Our target is SH3 domain-binding glutamic acid-rich-like protein 3 isoform X2, from Elasmobranchii.

Here is its sequence: MCPLSLSLSPSPHSWLVKSQQSEVTRVMDSKGIKYEMIDIAQNNSLKEEMRTKSGNPNALPPQIFNGEQHCGGYEDFVEAVETSDVRKFLKLD

And here is the nanobody we start from: QVQLVESGGGLVQAGGSLRLSCAASGFTSGTFTLYWYRQAPGKEREWVAAISRSGGITEYADSVKGRFTISRDNAKNTVYLQMNSLKPEDTAVYYCYVEKRGSYWGQGTQVTVSA

Structure prediction before any mutation:
């Protein structure tokens, strides 16, 4: 079972958000990592859930979770890629 | 430990210009996405501008488009906000912000625009 989820806004008016989300999905797809997309733009409770689960009331998409565990946001993901620690970051190993 | 320090605020007449700086230290990575926010007295903190890690993507709130320019010097780990054509409505404390496993805010720098 693949418990990974990615909270994001699929059609954002923000090019920065779009770029960050695209980078995360491209990298995960290229590594064959499966995940579920959670569209927070459709429902304010999904946005609030993202913020609650991340422990950060200011959390911005994208946010990555393994089940109920928060893996991190964009900056944390990029750091994991740079250090070749993506599977550890995703709590898969 | 991560620290963000804003500087460059002050008092300026309407129509004038200021350049704010946000110096970052304590990050293990040399670059990061950075946001400017501001908070006027009695109002909620609002987003102003953002810049990507490389500086290749910049974004602005509608209220400041065409007047403010965000830029960065990654060799100095510093992000700038050039504010032109300032209005009294721009009066606020300006904060830089980075999200990295939570929230990192600077202490803020006061900008006051007199009529």
């Amino acid at each position: 079972m693949c418990p990974l989820s990615l909270s994001l806004s699929p059609s954002p008016h923000s090019w920065l958000v779009k770029s960050q989300q695209s980078e995360v999905t491209r990298v995960m797809d290229s590594k064959g990592i499966k995940y579920e997309m959670i569209d927070i733009a459709q429902n304010n409770s999904l946005k609030e859930e993202m913020r609650t689960k991340s422990g950060n009331p200011n959390a911005l998409p994208p946010q990555i979770f393994n089940g109920e565990q928060h893996c991190g946001g964009y900056e944390d993901f990029v750091e994991a890629v740079e250090t070749s620690d993506v599977r550890k970051f995703l709590k898969l190993d | 430990q991560v620290q963000l320090v804003e500087s460059g605020g002050g008092l300026v007449q309407a129509g004038g210009s200021l350049r704010l700086s946000c110096a970052a230290s304590g990050f293990t990575s040399g670059t990061f996405t950075l946001y400017w926010y501001r908070q006027a007295p009695g109002k909620e903190r609002e987003w102003v501008a953002a810049i990507s890690r490389s500086g290749g993507i910049t974004e602005y709130a509608d209220s400041v488009k065409g007047r403010f320019t965000i830029s960065r010097d990654n060799a100095k780990n510093t992000v700038y906000l050039q504010m032109n054509s300032l209005k009294p409505e721009d009066t606020a404390v300006y904060y830089c912000y980075v999200e990295k496993r939570g929230s990192y805010w600077g202490q803020g720098t006061q900008v006051t625009v007199s009529a």

Nothing here is measured at the bench; the structures and binding effects are all computational predictions.

## Candidate 1: Tyr35Phe and Ser103Arg

Numbering each chain sequentially, we begin with Tyr35Phe in the binder's CDR1 and Ser103Arg in its CDR3. Tyr35 rests against the target's Leu60, and Ser103 hydrogen-bonds to the target's Asn56. Under these changes, predicted binding is far worse, so the starting sequence remains our working design. No reliable bound arrangement emerges, and we cannot yet say whether the missing hydroxyl or the bulky new charge is responsible.

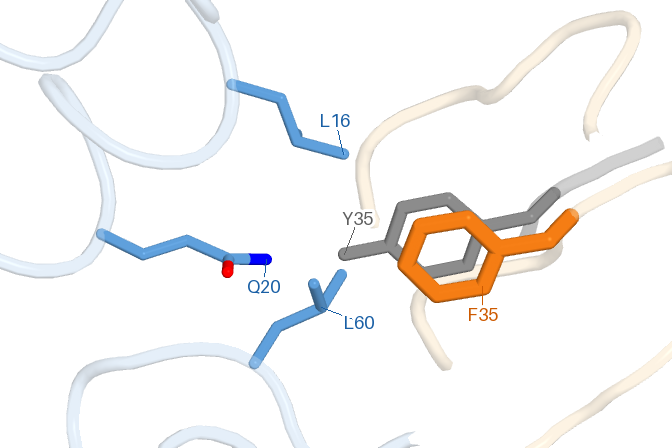
Here is Tyr35Phe, old side chain in gray and new in orange, with target residues Leu16, Gln20 and Leu60 in blue. The close-ups each come from a single predicted structure, whose polar contacts are dashed; a bond that most other predictions lack is treated as absent in the text.

## Candidate 2: Gly102Thr and Ser103Gly

Now take two CDR3 neighbors. Gly102 has no consistent partner, while Ser103 has that bond to target Asn56. Introduce Gly102Thr and Ser103Gly, and what you get is a predicted improvement in binding, so this becomes the working design. Thr102 now bonds to target Asn56 through its backbone, and Gly103 only grazes it. Moving the flexible glycine along may let the loop settle better, though we cannot credit either change alone.

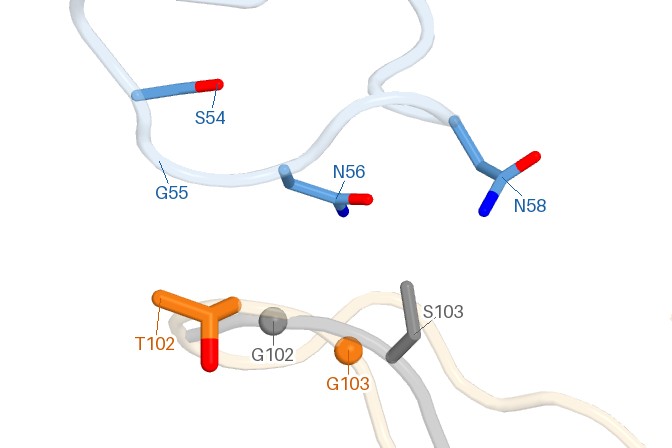
Gly102Thr and Ser103Gly appear beside target Ser54, Gly55, Asn56 and Asn58.

## Candidate 3: Tyr35Gly and Glu99Leu

Here Tyr35 leans on target Leu16 and Leu60. Glu99, in CDR3, lies against target Ala59 and Leu60, hydrogen-bonding to the Leu60 backbone and to Gln63. Carrying Tyr35Gly and Glu99Leu, the binder is predicted to bind far worse than the working design. It cannot be placed with confidence. Both changes could plausibly hurt, since glycine has no ring to pack and leucine's side chain accepts no hydrogen bonds.

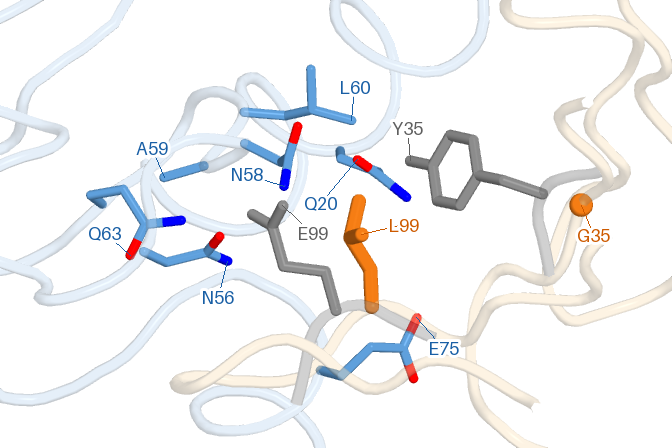
Glu99Leu and Tyr35Gly are overlaid on the earlier design's pose, near target Ala59, Leu60 and Gln63.

## Candidate 4: Phe32Val and Ile57Leu

Phe32, in CDR1, scarcely reaches target Glu75, and Ile57, in CDR2, sits against target Leu16. Under Phe32Val and Ile57Leu, computed binding is better, and we keep both.

Val32 now nestles against target Glu75, as do the binder's Arg53 and Lys100, while Leu57 stays on target Leu16. Binder Tyr97 gains packing with target Asn58, and binder Glu59 loses its packing with Leu16. Perhaps removing the ring lets the loops close around Glu75, but the leucine may contribute too.

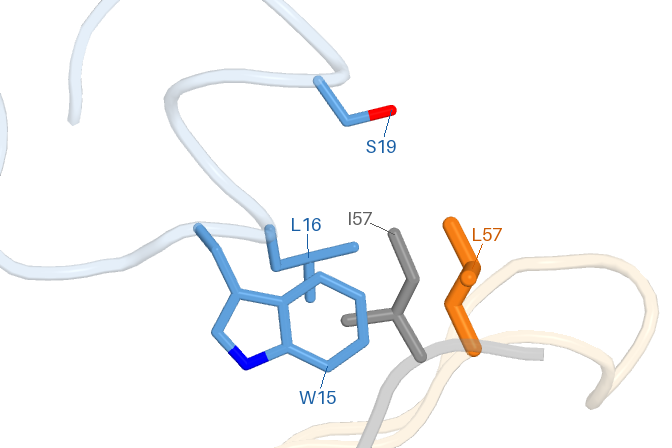
Ile57Leu is shown with target Trp15, Leu16 and Ser19.

## Candidate 5: Val32Phe and Thr102Gly

These changes restore two original residues. Val32 presses on target Glu75, and Thr102 now just brushes target Gly55 and Asn56. Introduce Val32Phe and Thr102Gly, and you get a decline in predicted binding, so neither stays. Phe32 again hardly meets Glu75. Binder Lys100 loses its packing there, as does binder Glu99 on target Ala59 and Leu60. That suggests valine, threonine or both help seat CDR3.

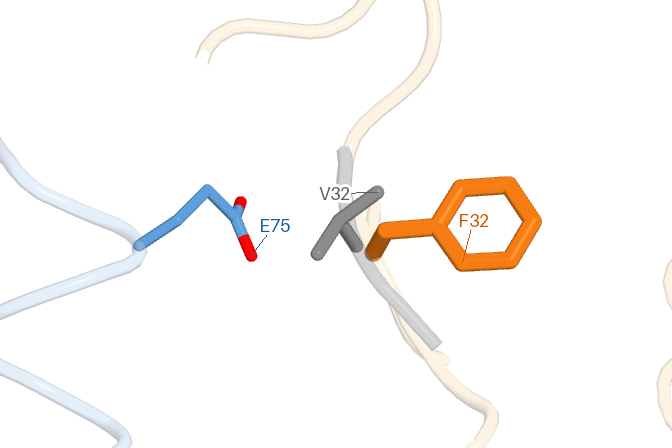
Val32Phe is drawn beside target Glu75.

## Candidate 6: Glu59Tyr and Thr102Asn

Glu59, in CDR2, lies along target Ser14 and Trp15, hydrogen-bonding to Ser14 and to the backbone of Trp15 and Leu16. Thr102 skims target Gly55 and Asn56. Carrying Glu59Tyr and Thr102Asn, the binder is expected to bind much more weakly than the working design.

Tyr59 contacts target Trp15 and Leu16 without those bonds, and binder Leu57 comes off Leu16. Asn102 only grazes target Ser54 and Asn56. A carboxylate suits exposed backbone NH groups, and a ring is probably a poor substitute.

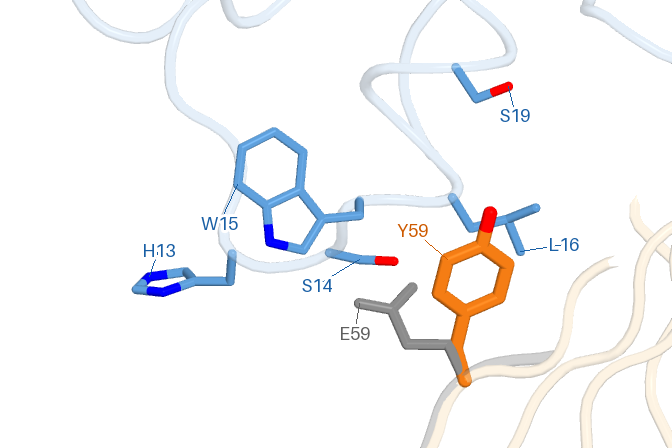
Glu59Tyr appears with target His13, Ser14, Trp15 and Leu16.

## Candidate 7: Val32Tyr and Glu59Met

Again, Val32 meets target Glu75, and Glu59 bonds to the target stretch from Ser14 to Leu16. Under Val32Tyr and Glu59Met, modelled binding is far worse, and we keep neither. Without a trustworthy complex, we can only infer why: methionine has glutamate's reach without its oxygens, and tyrosine returns a large ring to position 32.

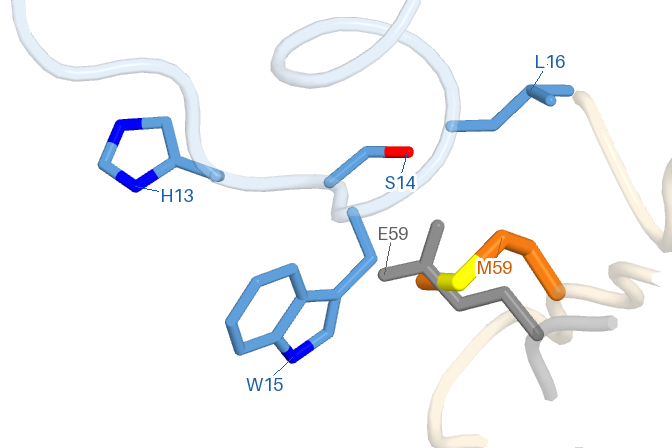
Glu59Met is shown by the target stretch from His13 to Leu16.

## Candidate 8: Thr33Ile and Gly103Asn

Thr33, in CDR1, hydrogen-bonds to target Gln20 and Glu75, and its backbone also bonds to Glu75. Gly103 lightly touches target Asn56. Introduce Thr33Ile and Gly103Asn, and the prediction is a steep decline in binding, so we drop both. No dependable pose appears. Isoleucine keeps threonine's branching but lacks its hydroxyl, a likely cost, though losing glycine's flexibility could also matter.

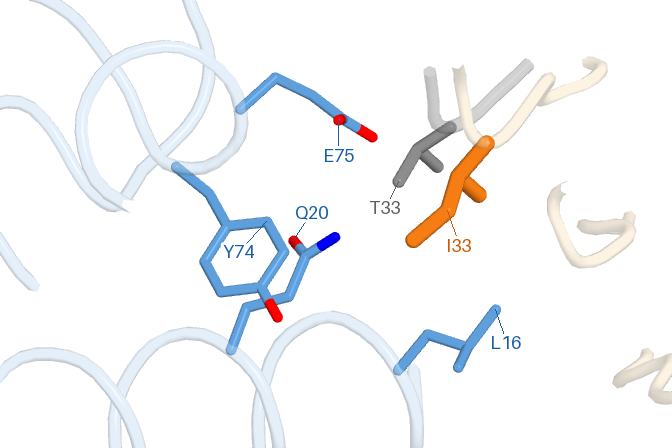
Thr33Ile is drawn among target Leu16, Gln20, Tyr74 and Glu75.

## Candidate 9: Tyr35Phe and Lys100Arg

Tyr35 contacts target Leu60, while Lys100, in CDR3, lies against target Glu75 and forms a salt bridge with Glu79. Carrying Tyr35Phe and Lys100Arg, the binder is predicted to bind about like the working design, which stays as it is.

Phe35 keeps the leucine contact and Arg100 keeps the bridge, although binder Arg53 leaves target Val78. So the tyrosine hydroxyl looks dispensable here, which casts suspicion on Ser103Arg in our first candidate.

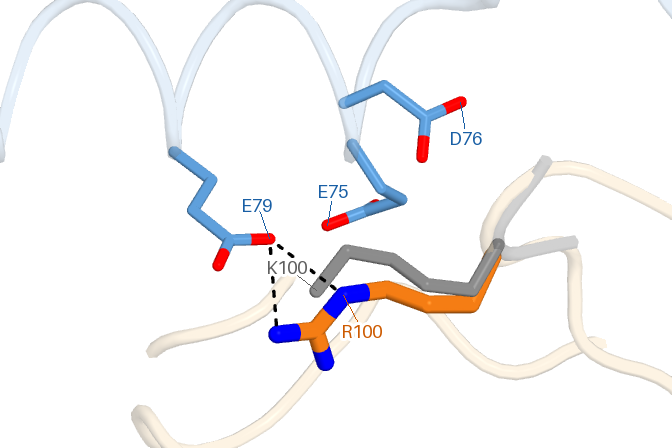
Lys100Arg appears with target Glu75, Asp76 and Glu79.

## Candidate 10: Arg53Phe and Glu99Asp

Arg53, in CDR2, lies across target Glu75 and Val78, with salt bridges to Glu75 and Glu82. Glu99 engages target Ala59, Leu60 and Gln63. Under Arg53Phe and Glu99Asp, predicted binding is far worse, and the pair is set aside. The binder's placement is uncertain. Removing a positive charge from beside an acidic helix seems costly, but this candidate cannot separate that from shortening the acid at 99.

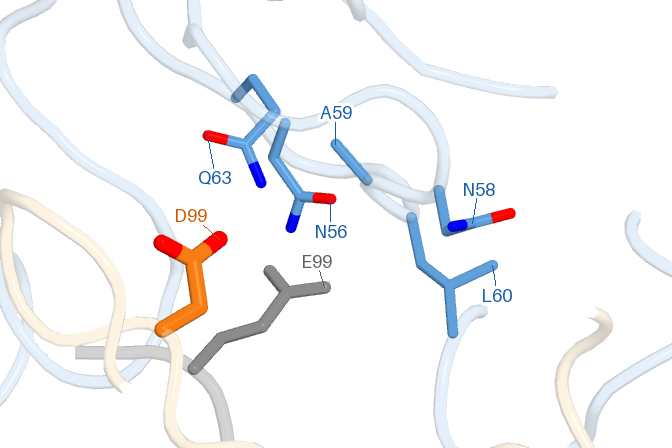
Glu99Asp is shown near target Asn56, Ala59, Leu60 and Gln63.

## Candidate 11: Tyr35Asn and Ala50Leu

Tyr35 sits on target Leu60, and Ala50, in CDR2, just reaches target Leu16. Introduce Tyr35Asn and Ala50Leu, and you get a large fall in computed binding, so neither goes forward. There is no convincing complex to inspect. Asparagine may cover the target leucine poorly, and the larger residue at 50 may crowd the interface.

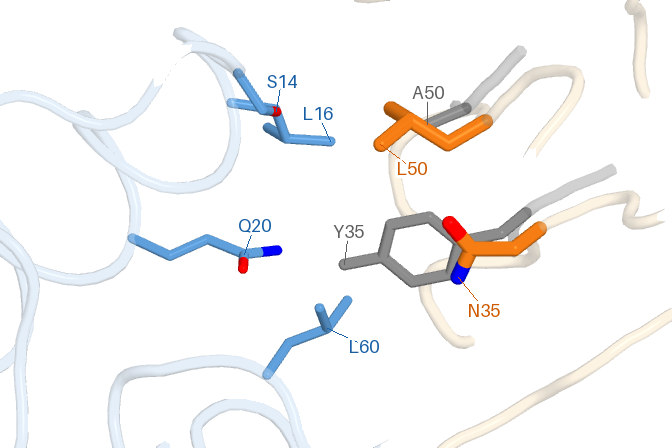
Tyr35Asn and Ala50Leu appear with target Ser14, Leu16, Gln20 and Leu60.

## Candidate 12: Glu59Leu and Glu99Thr

Both of these glutamates hydrogen-bond to target backbone, Glu59 at Trp15 and Leu16, and Glu99 at Leu60. Carrying Glu59Leu and Glu99Thr, the binder is modelled as binding far worse than the working design. It finds no well-defined position, plausibly because two separate anchoring points lose their carboxylates at once.

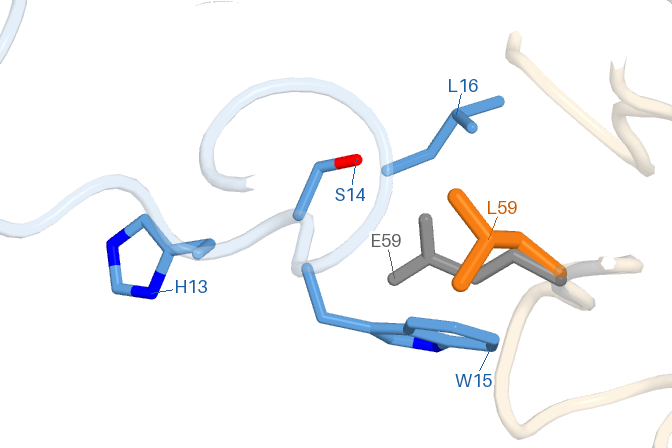
Glu59Leu is superimposed on the earlier design's pose, beside target Ser14, Trp15 and Leu16.

## Candidate 13: Ser29Thr and Tyr97Ala

Ser29, in CDR1, makes glancing contact with target Glu79. Tyr97, in CDR3, hydrogen-bonds to target Asn56 and the backbone of Asn58, and also rests on Asn58. Under Ser29Thr and Tyr97Ala, expected binding is much worse, and we discard both. The pose is unreliable, but the tyrosine seems the likelier loss, since alanine has neither its reach nor its hydroxyl.

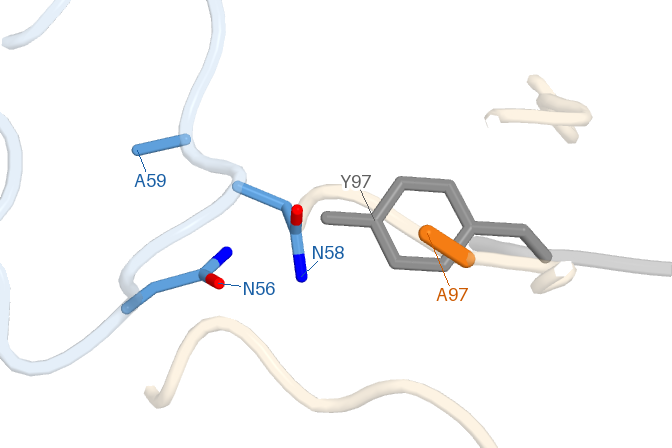
Tyr97Ala is drawn with target Asn56, Asn58 and Ala59.

## Candidate 14: Arg53Asn and Arg101Asn

Arg53 pairs with target Glu75 and Glu82. Arg101, in CDR3, bonds to the backbone of target Cys71 and, through its own backbone, to target Asp76. Introduce Arg53Asn and Arg101Asn, and what follows is a sharp predicted decline in binding, so both arginines stay.

Asn53 has no lasting contact, while Asn101 keeps only the Asp76 bond. New contacts, including a bridge from binder Lys100 to target Asp76, do not compensate. The lost salt bridges at 53 are a likely cause.

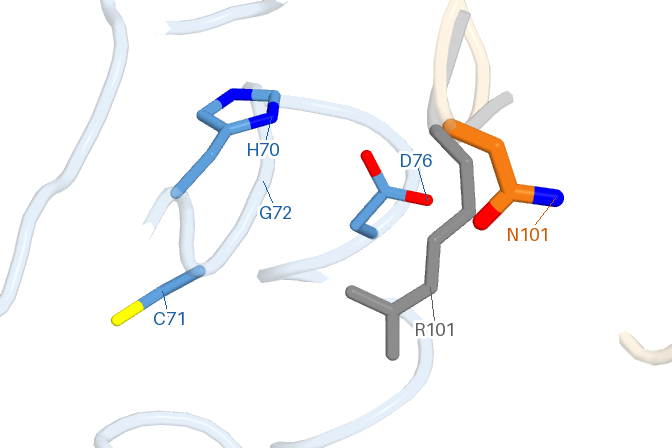
Arg101Asn appears beside target His70, Cys71, Gly72 and Asp76.

## Candidate 15: Tyr35Asn and Glu59Ala

We return to Tyr35, on target Leu60, and Glu59, bonded along target Ser14 to Leu16. Carrying Tyr35Asn and Glu59Ala, the binder is predicted to bind worse than the working design.

Both new residues make only faint contact, and binder Arg53 and Tyr97 lose packing. However, binder Tyr37 picks up target Asn58, and binder Ser52 meets target Leu16. That rearrangement may explain why losing both a ring and a carboxylate does not cost more.

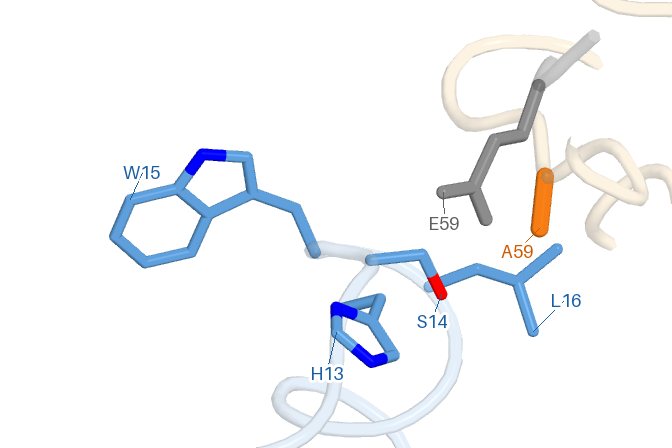
Glu59Ala is shown with target His13, Ser14, Trp15 and Leu16.

## Candidate 16: Glu99Asp and Arg101Lys

Both changes preserve charge in CDR3. Glu99 contacts target Ala59, Leu60 and Gln63, and Arg101 bonds to target Cys71 and Asp76. Under Glu99Asp and Arg101Lys, predicted binding is better, giving us a new working design.

Asp99 keeps glutamate's contacts and adds a hydrogen bond to target Asn56. Lys101 gives up Cys71 but retains the backbone bond to Asp76. Binder Lys100 now bridges to target Asp76, and binder Thr28 and Thr102 settle on target Glu79 and Gly55 respectively, though binder Arg53 and Tyr97 lose some packing. The shorter side chains may together fit the loop more snugly. Since aspartate is acceptable here, Arg53Phe probably explains candidate 10.

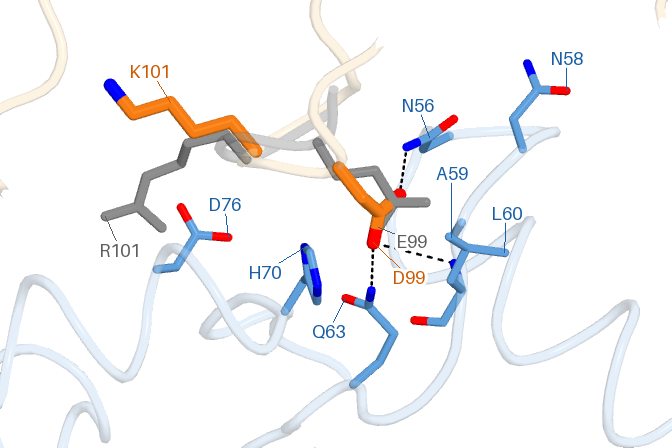
Glu99Asp and Arg101Lys appear with target Asn56, Leu60, Gln63 and Asp76.

## Candidate 17: Val32Tyr and Thr102Leu

Val32 sits against target Glu75, and Thr102 against target Gly55. Introduce Val32Tyr and Thr102Leu, and you get a decline in modelled binding, so we keep neither. Leu102 still meets Gly55, but Tyr32 hardly reaches Glu75. Binder Thr28, Asp99 and Lys100 lose their links to target Glu79, Gln63 and Asp76 respectively. As with phenylalanine, a ring at 32 may unsettle the surrounding loops.

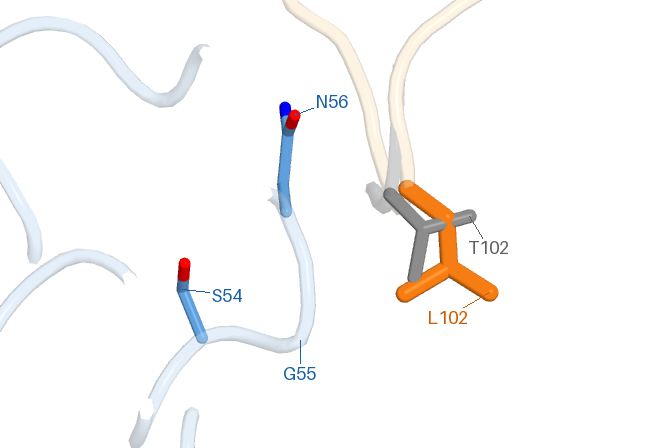
Thr102Leu is drawn beside target Ser54, Gly55 and Asn56.

## Candidate 18: Gly30Pro and Val32Leu

Within CDR1, Gly30 has no regular partner, and Val32 contacts target Glu75. Carrying Gly30Pro and Val32Leu, the binder is expected to bind much like the working design, which we retain. Pro30 makes no stable contact either, and Leu32 preserves the packing on Glu75. Position 32 apparently accepts aliphatic side chains more readily than aromatic ones.

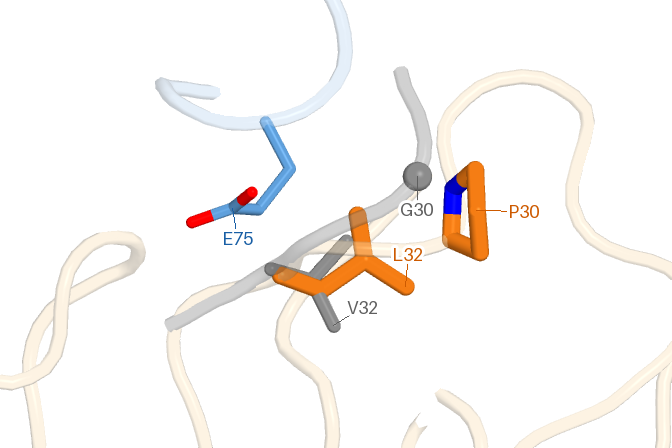
Val32Leu and Gly30Pro are shown with target Glu75.

## Candidate 19: Tyr35Ser and Lys100Arg

Tyr35 now covers target Leu16 and Leu60, and Lys100 rests on target Glu75 while bridging to Asp76 and Glu79. Under Tyr35Ser and Lys100Arg, computed binding is far worse, and neither is kept. Arg100 maintains both bridges, and binder Thr28 gains a hydrogen bond to target Glu79, but Ser35 loses steady contact. Because arginine is tolerated in candidate 9, the missing ring is the probable cause.

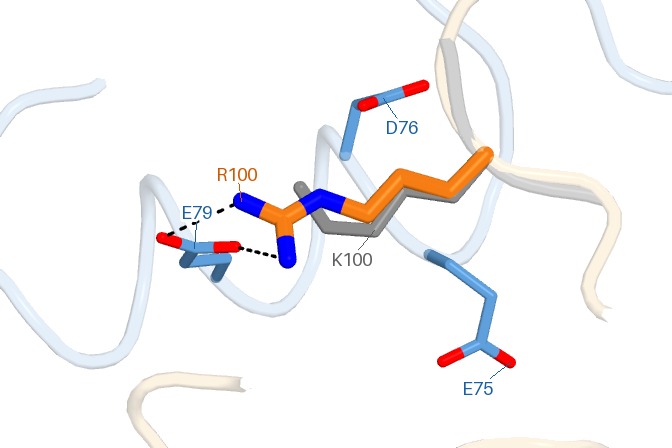
Lys100Arg is drawn among target Glu75, Asp76 and Glu79.

## What the predictions favor

Our best design is candidate 16, carrying Phe32Val, Ile57Leu, Glu99Asp, Arg101Lys, Gly102Thr and Ser103Gly. It is predicted to bind far better than the starting nanobody, with a confidently modelled interface.

Here is its sequence: QVQLVESGGGLVQAGGSLRLSCAASGFTSGTVTLYWYRQAPGKEREWVAAISRSGGLTEYADSVKGRFTISRDNAKNTVYLQMNSLKPEDTAVYYCYVDKKTGYWGQGTQVTVSA

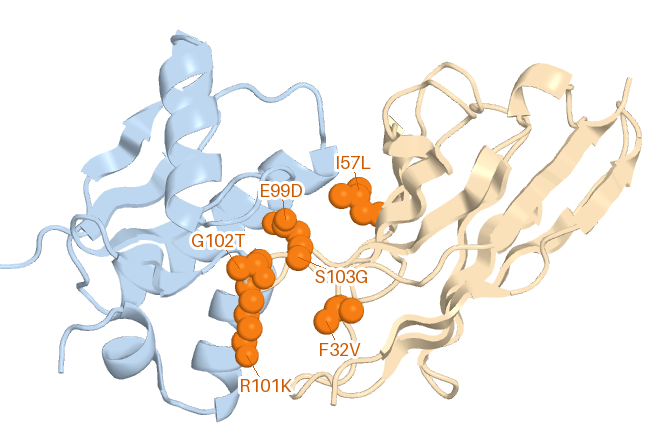
The whole final complex shows the target in pale blue and the binder in pale orange, with side chains that differ from the start as orange spheres.

So what does this target want? Because the changes come in pairs, each preference is an inference. Along the target's acidic helix, the predictions favor positive binder residues, with Arg53 facing Glu82 and lysine or arginine at 100 facing Asp76 and Glu79. Beside target Glu75, they favor the hydroxyl of binder Thr33 and valine or leucine at 32. The target's Leu16 and Leu60 appear to want hydrophobic cover, supplied by an aromatic ring at binder position 35 and by Leu57.

The favored polar anchors are binder Glu59, for the target stretch from Ser14 to Leu16, an acid at 99, for the target's Leu60 backbone and Gln63, and binder Tyr97, for target Asn56 and Asn58. CDR3 fares best with Asp99 and Lys101 together, followed by Thr102 and Gly103.

The predictions argue against a ring at binder position 32, a small residue at 35, a neutral one at 53, and losing either acid at 59 or 99. More tentatively, they also discourage replacing Thr33, trimming Tyr97 or adding bulk at 103.